The target was mitochondrial monothiol glutaredoxin-5 from Saccharomyces cerevisiae.

Target sequence: LSTEIRKAIEDAIESAPVVLFMKGTPEFPKCGFSRATIGLLGNQGVDPAKFAAYNVLEDPELREGIKEFSEWPTIPQLYVNKEFIGGCDVITSMARSGELADLLEEAQALVPEEEEETKDR

Starting antibody Fv, with heavy (HC) and light (LC) chains each numbered sequentially: VH: QVQLVQSGAEVKKPGASVKVSCKASGYNIAKREMNWMRQAPGQGLEWMGWINKYLDDEKYADKFQGRVTFTLDTSISTAYMELSRLRSDDTAVYYCARGRRRPPTGFDYWGQGTLVTVSS VL: DVVMTQSPLSLPVTLGQPASISCRSSQSLVNSRGVSKLHWYLQKPGQSPQLLIYKVSNRASGVPDRFSGSGSGTDFTLKISRVEAEDVGVYYCMQSINEPYTFGQGTKLEIK

Predicted starting complex, target first:
Amino acid sequence: LSTEIRKAIEDAIESAPVVLFMKGTPEFPKCGFSRATIGLLGNQGVDPAKFAAYNVLEDPELREGIKEFSEWPTIPQLYVNKEFIGGCDVITSMARSGELADLLEEAQALVPEEEEETKDR
Amino acid sequence: QVQLVQSGAEVKKPGASVKVSCKASGYNIAKREMNWMRQAPGQGLEWMGWINKYLDDEKYADKFQGRVTFTLDTSISTAYMELSRLRSDDTAVYYCARGRRRPPTGFDYWGQGTLVTVSS
Amino acid sequence: DVVMTQSPLSLPVTLGQPASISCRSSQSLVNSRGVSKLHWYLQKPGQSPQLLIYKVSNRASGVPDRFSGSGSGTDFTLKISRVEAEDVGVYYCMQSINEPYTFGQGTKLEIK
């Protein structure tokens, strides 16, 4: 993993409290796992001002570099406050247990409950 | 305004089944967990399980496993609880309750309750 | 199953005085993120339960600030700083750390 790619990854995970490396964009995810992960984060009420997504399909060096950086072989990959959390299956398990909400609330990354109430409409 | 309106009281014989409906308004039932509780006359509250569409999953308390089924019909914003092979000790008021988003186990809105009486 | 034990089961209180309700669990309610999964509900006479406090100390929407919750691990307390007539009913604690989720027996608060 080159010094340049490592620095780029570190800058990306520091760019927001919640960072997702995914295939495609939040608006147009390009694989089912990336789509599911974005959906779960949205349902939990992640504040867009606290969230950044990085489309690894635009950057092959990033795509392979992030796997080496995290020692995790798949995309998507979620980071919260610089800590690697996991991929789609881990995030889904945490959503079922309620741990994902607790993690995101600890990171102060959720929209107020009032805003979520109107979004549910 | 969020509101949960349940179907009316039912009287059943032992061995029969009952299906209680819970119509939601003021929010999208596909985006929140729905929990079911019951309360026998003069008794405390008992959790029966949950269903949620956003995880495409449901869970039943072990004592009801095999006798209870939860379903959602999102087209009419309605949750259902069906309890089969009824016994006299299933006599209770049955409640649906919406889970908060954080945590889903904080039940922030409840239906008015449905009395189910099981007697021979 | 996690057993939730409330005390007292009956709580007569003079209007305007404080009230305190205890809830004890048979095992720790703390999850992997350090969050205690303990909630409080009030069931007023003839009504459905309503959420008062979630995650130990967070008041639900519309709940007056005279209600407060505290505690950790296995011992939890609900306090009402000044009891009002509308506070009459049965108070339940509930744990959601392990399924099946379980409620305490209830504490009936009455104005004496």

All structures and changes in binding described here were predicted by computer, and none was measured in an experiment.

## Variant 1: HC R102H

HC R102H, in CDR-H3, scored below the starting design. The arginine had hydrogen-bonded to the backbone of target Q44 and V111 and rested against target L110. Histidine instead met target R96 in a shifted pose, and the hydrogen bond from LC S32 to target E99 disappeared. The starting sequence remained the working design.

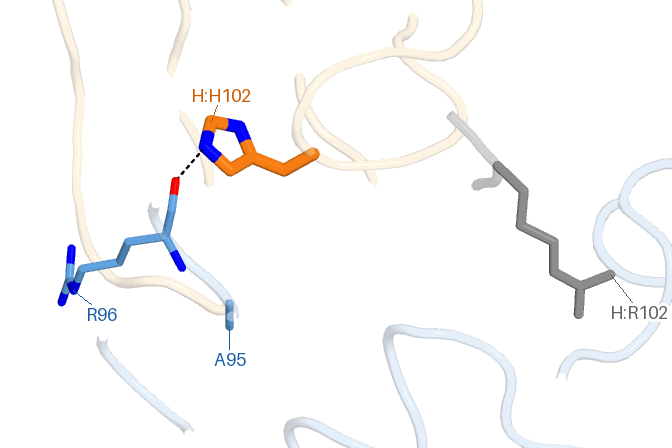
HC R102H near target A95 and R96, with the old binder overlaid on the new pose, the old side chain gray, the new one orange and target residues blue. Throughout, dashed lines are the polar contacts of just the one model drawn; the description keeps to bonds found in a majority of the models.

## Variant 2: HC K31Q, HC P104R and LC S32R

Together, HC K31Q, HC P104R and LC S32R were predicted to boost binding. In CDR-H3, HC R104 reached target S97, where proline had made no lasting contact. In CDR-L1, LC R32 replaced a hydrogen bond to target E99 with a salt bridge. HC Q31, in CDR-H1, gave up the lysine's contact with target D120 and only grazed N43.

The pose also moved, and this variant alone could not show which substitution mattered. All three entered the working design.

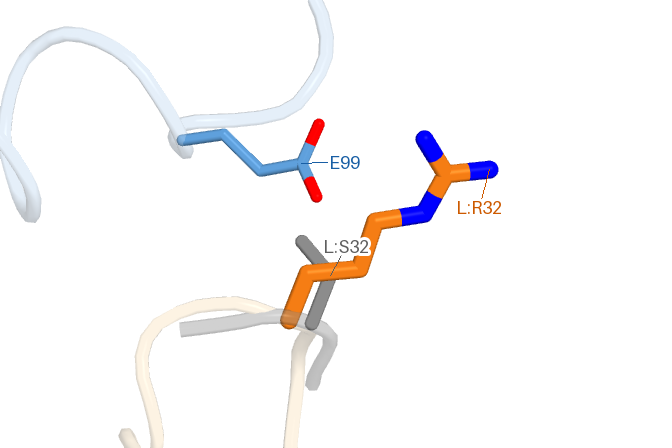
LC S32R beside target E99.

## Variant 3: LC E99Y

LC E99Y, in CDR-L3, was predicted to destabilize the complex and was dropped. The glutamate had no steady partner, and tyrosine merely brushed target R96. Losing a negative charge near that arginine may have been costly even without a direct salt bridge.

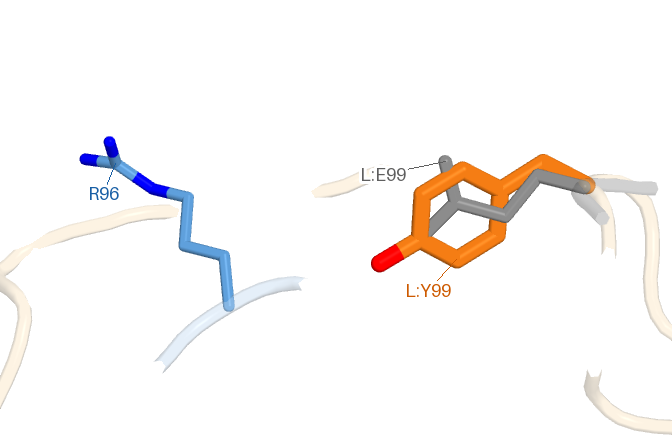
LC E99Y near target R96.

## Variant 4: HC L55Y, R101L and Y109N

The combination of HC L55Y, R101L and Y109N scored level with the working design and was not kept. HC Y55, in CDR-H2, held on to target R96 and added L40. In CDR-H3, HC L101 traded a hydrogen bond to the target N43 backbone for contacts with target E113 and E116, while HC position 109 stayed off the interface. Gains and losses may have cancelled.

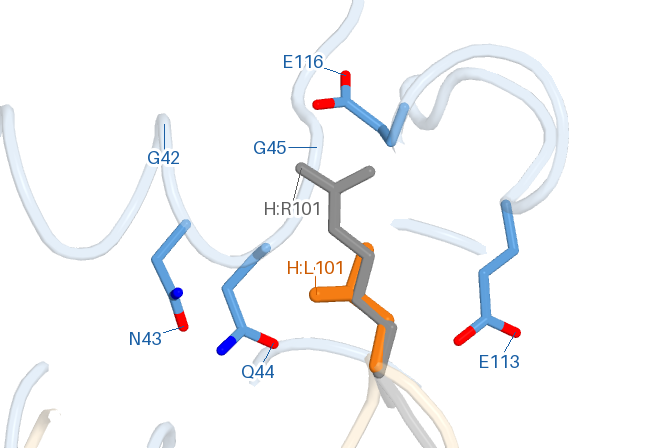
HC R101L with target N43, Q44, E113 and E116.

## Variant 5: HC Q31T, HC L55Y and LC E99F

Predicted binding diminished with HC Q31T, HC L55Y and LC E99F, so the set was discarded. HC Y55 again lay against target L40 and R96, HC T31 skimmed target D120, and LC F99 found no partner. Removal of the CDR-L3 acid was a plausible cause, as in variant 3, though it was not isolated here.

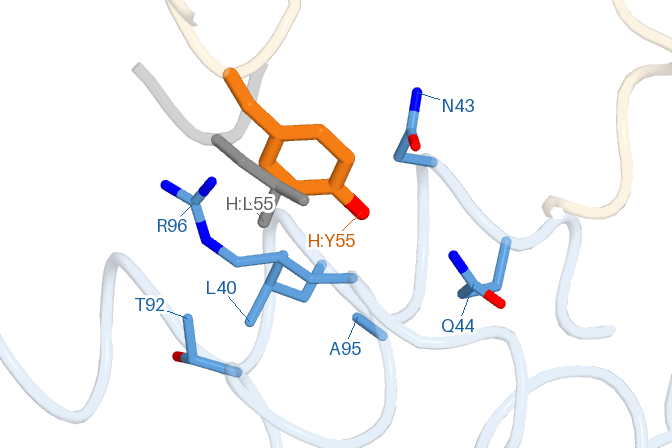
HC L55Y among target L40, T92, A95 and R96.

## Variant 6: LC E99D

LC E99D left predicted binding essentially unchanged, and glutamate stayed. Neither acid made a steady target contact. Since aspartate was tolerated and both variants with an aromatic ring here fell behind, charge seemed more important than exact reach.

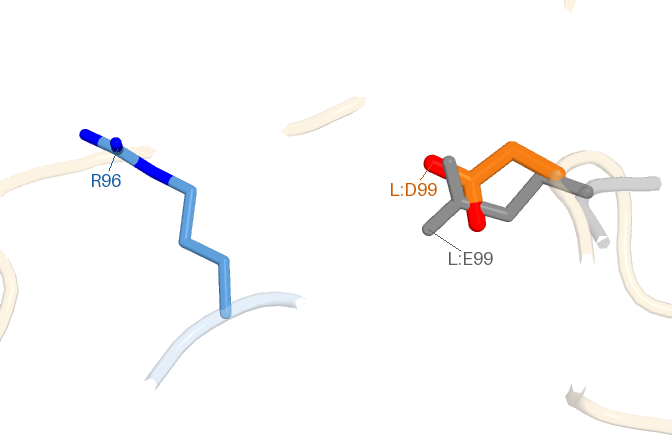
LC E99D near target R96.

## Variant 7: LC R33H

LC R33H, in CDR-L1, scored about the same as the working design and was not adopted. Histidine preserved the packing against target E99, D102 and L103, while a hydrogen bond replaced the salt bridge to target E106. This suggested that the position did not need a full positive charge.

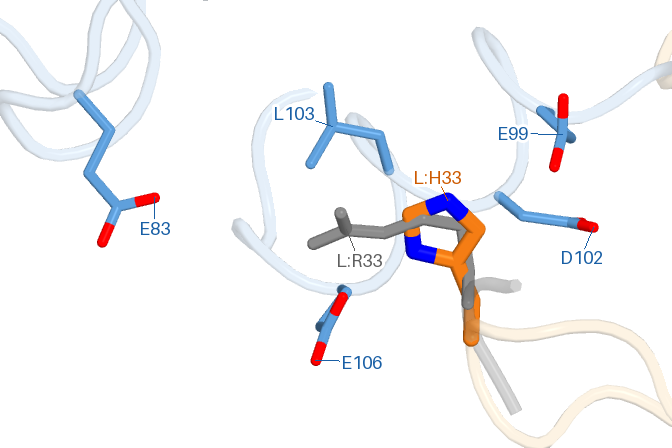
LC R33H with target E99, D102, L103 and E106.

## Variant 8: HC R104P

The reversion HC R104P scored far below the working design. Proline only grazed target S97 and G98, the pose shifted, and HC D57 lost its salt bridge to target R96. By undoing just one part of variant 2, this showed that HC R104 mattered, perhaps through its reach to target S97 or by freeing the loop from proline's rigid backbone. Arginine was retained.

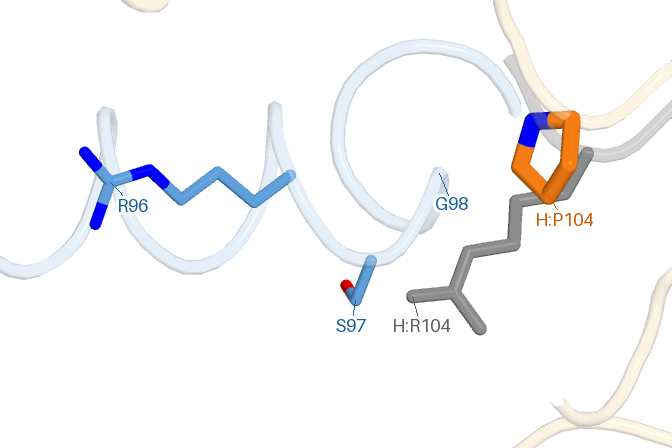
HC R104P beside target R96, S97 and G98.

## Variant 9: HC Y27R, L55P and R102K

HC Y27R, L55P and R102K were jointly predicted to destabilize the complex. HC R27, in CDR-H1, gained hydrogen bonds to the backbone of target E116 and E117, and HC P55 sat against target L40, T92 and R96. HC K102 kept the salt bridge to target E105 but lost the arginine's contacts with target L110, V111 and E113. No single substitution could be blamed, and none was carried forward.

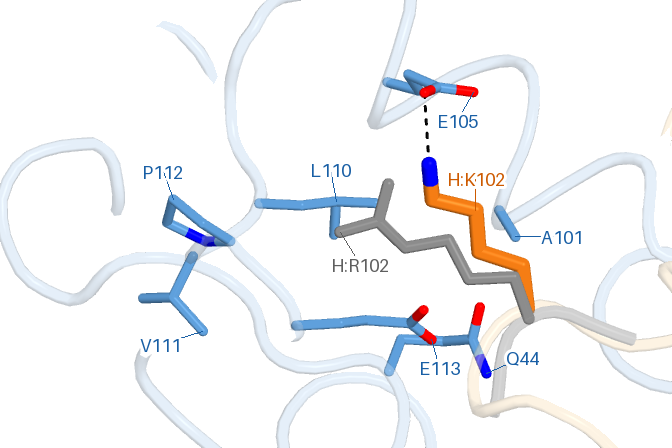
HC R102K with target A101, E105, L110, V111 and E113.

## Variant 10: HC Y54F

HC Y54F, in CDR-H2, made no appreciable difference to predicted stability. Phenylalanine kept the contact with target N43 and added G39 and L40. The hydroxyl appeared dispensable at this stage, but the extra packing brought no clear benefit, so tyrosine remained.

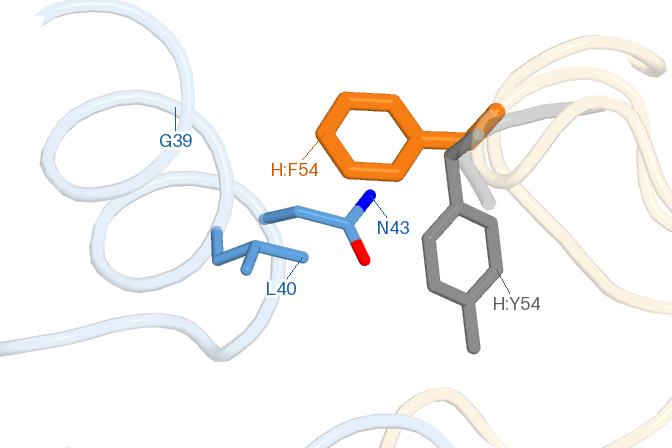
HC Y54F beside target G39, L40 and N43.

## Variant 11: LC R33Y

LC R33Y scored above the working design and was adopted. Tyrosine gave up the salt bridge to target E106, kept the packing against target E99, D102 and L103, and reached target M94. Despite the surrounding acids, methionine and leucine offered a nonpolar surface, which a large aromatic ring probably covered better than arginine or histidine had.

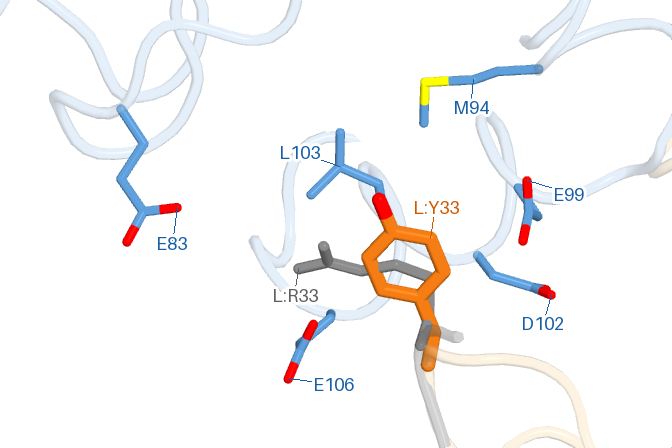
LC R33Y with target M94, E99, D102, L103 and E106.

## Variant 12: HC Y54V

With HC Y54V, the design scored on a par with the new working design, which stayed as it was. Valine still touched target N43, as tyrosine and phenylalanine had. That contact apparently did not require a ring.

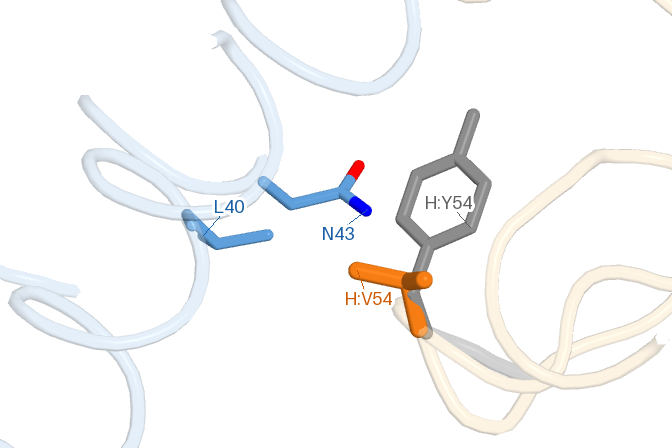
HC Y54V near target L40 and N43.

## Variant 13: HC R104P

Repeated with LC Y33 in place, HC R104P was predicted to diminish binding. Arginine had hydrogen-bonded to the target R96 backbone and leaned on S97, whereas proline made only glancing contact with target S97 and G98. The pose moved again, and HC R102 lost its salt bridges to target E105 and E113. HC R104, which seemed to help seat the whole binder, was kept.

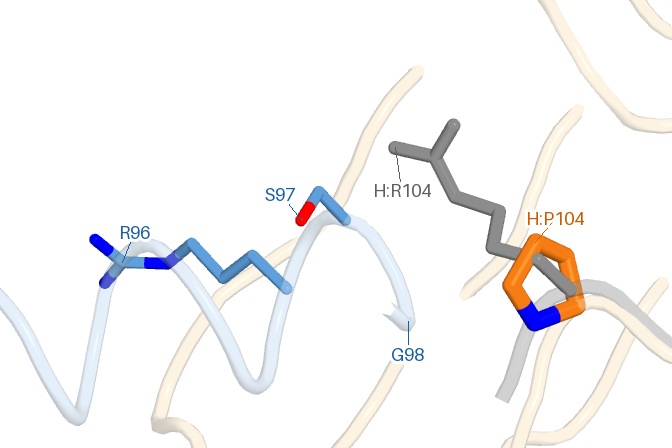
HC R104P with target R96, S97 and G98.

## Variant 14: HC R101Y

HC R101Y scored below the working design and was set aside. Arginine had only skimmed target residues 42 to 45 and V111, while tyrosine hydrogen-bonded to target K119 and the N43 backbone and packed against target Q44 and E116. These local gains did not explain the result. The lost positive charge may have mattered, as may lost contacts elsewhere, including HC L55 with target L40 and HC R102 with target A101.

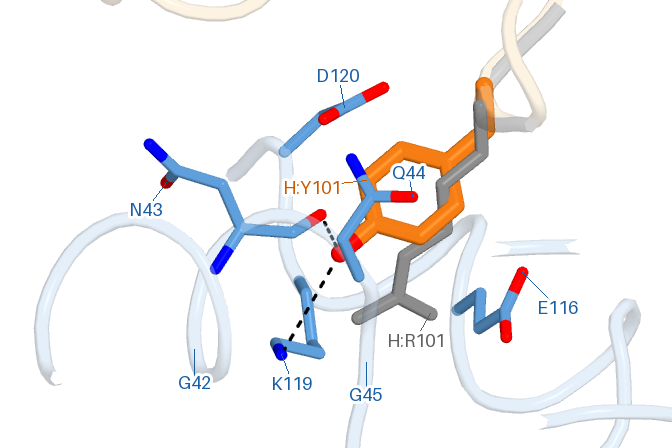
HC R101Y among target N43, Q44, E116 and K119.

## Variant 15: HC R32A, R100Y and R101L

Combining HC R32A, R100Y and R101L was predicted to destabilize the complex severely. The salt bridges from HC R32 in CDR-H1 to target E116 and from HC R100 in CDR-H3 to target E113 vanished, and neither replacement found a partner. HC L101 settled against target Q44 and A95 in an altered pose. Stripping so much positive charge from beside the target's acidic tail was the likely problem, although the individual effects were not separated. All three arginines stayed.

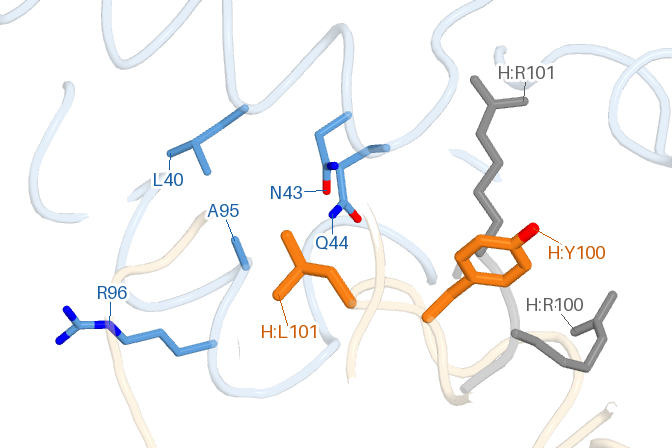
HC R101L and R100Y with target Q44, A95 and R96, the old binder overlaid on the new pose.

## Variant 16: HC R102H

Made on the current working design, HC R102H was predicted to boost binding and was kept. Histidine surrendered the salt bridges to target E105 and E113, maintained contact with target A101, and packed against target Q44 while hydrogen-bonding to its backbone.

In variant 1, the same histidine had ended up at target R96 in a shifted pose. The substitutions adopted since then may have held the loop where a compact ring could fit between target Q44 and A101.

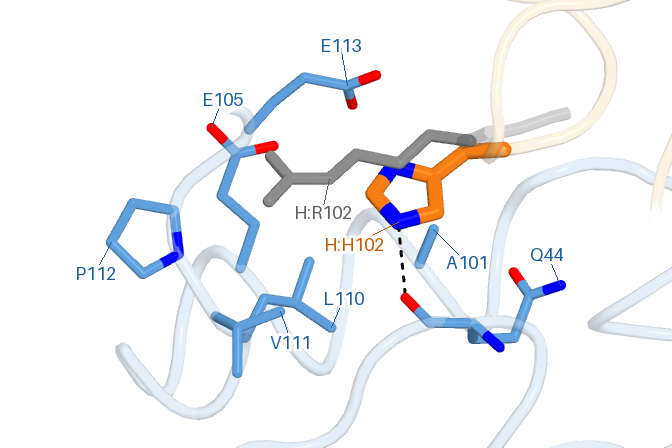
HC R102H with target Q44, A101, E105 and E113.

## What the predictions favored

Variant 16 was the best design overall and scored far above the start, with a confidently modelled interface. It carried HC K31Q, R102H and P104R, along with LC S32R and R33Y.

Final sequence: VH: QVQLVQSGAEVKKPGASVKVSCKASGYNIAQREMNWMRQAPGQGLEWMGWINKYLDDEKYADKFQGRVTFTLDTSISTAYMELSRLRSDDTAVYYCARGRRHPRTGFDYWGQGTLVTVSS VL: DVVMTQSPLSLPVTLGQPASISCRSSQSLVNRYGVSKLHWYLQKPGQSPQLLIYKVSNRASGVPDRFSGSGSGTDFTLKISRVEAEDVGVYYCMQSINEPYTFGQGTKLEIK

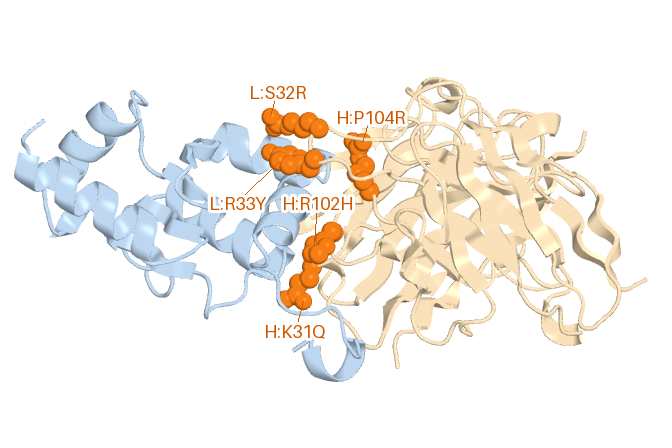
The final complex, with the target pale blue, the binder pale orange and side chains that differ from the start as orange spheres.

The predictions favored a binder that met the target's acids with positive side chains: LC R32 at target E99, LC K37 at D102, LC K55 at E105 and HC R100 at E113. Target R96 took the opposite charge from HC D57, with HC W50 and L55 packed against it. Most of these pairings were never tested individually.

The clearest single-position preferences were arginine at HC 104 against target S97, tyrosine at LC 33 over target M94 and L103, and, once the other substitutions were present, histidine at HC 102 beside target Q44 and A101. HC 54 accepted either an aromatic ring or valine against target N43.

The predictions argued against proline at HC 104, tyrosine at HC 101, an aromatic ring in place of the acid at LC 99, and removing the arginines at HC 32, 100 and 101 together.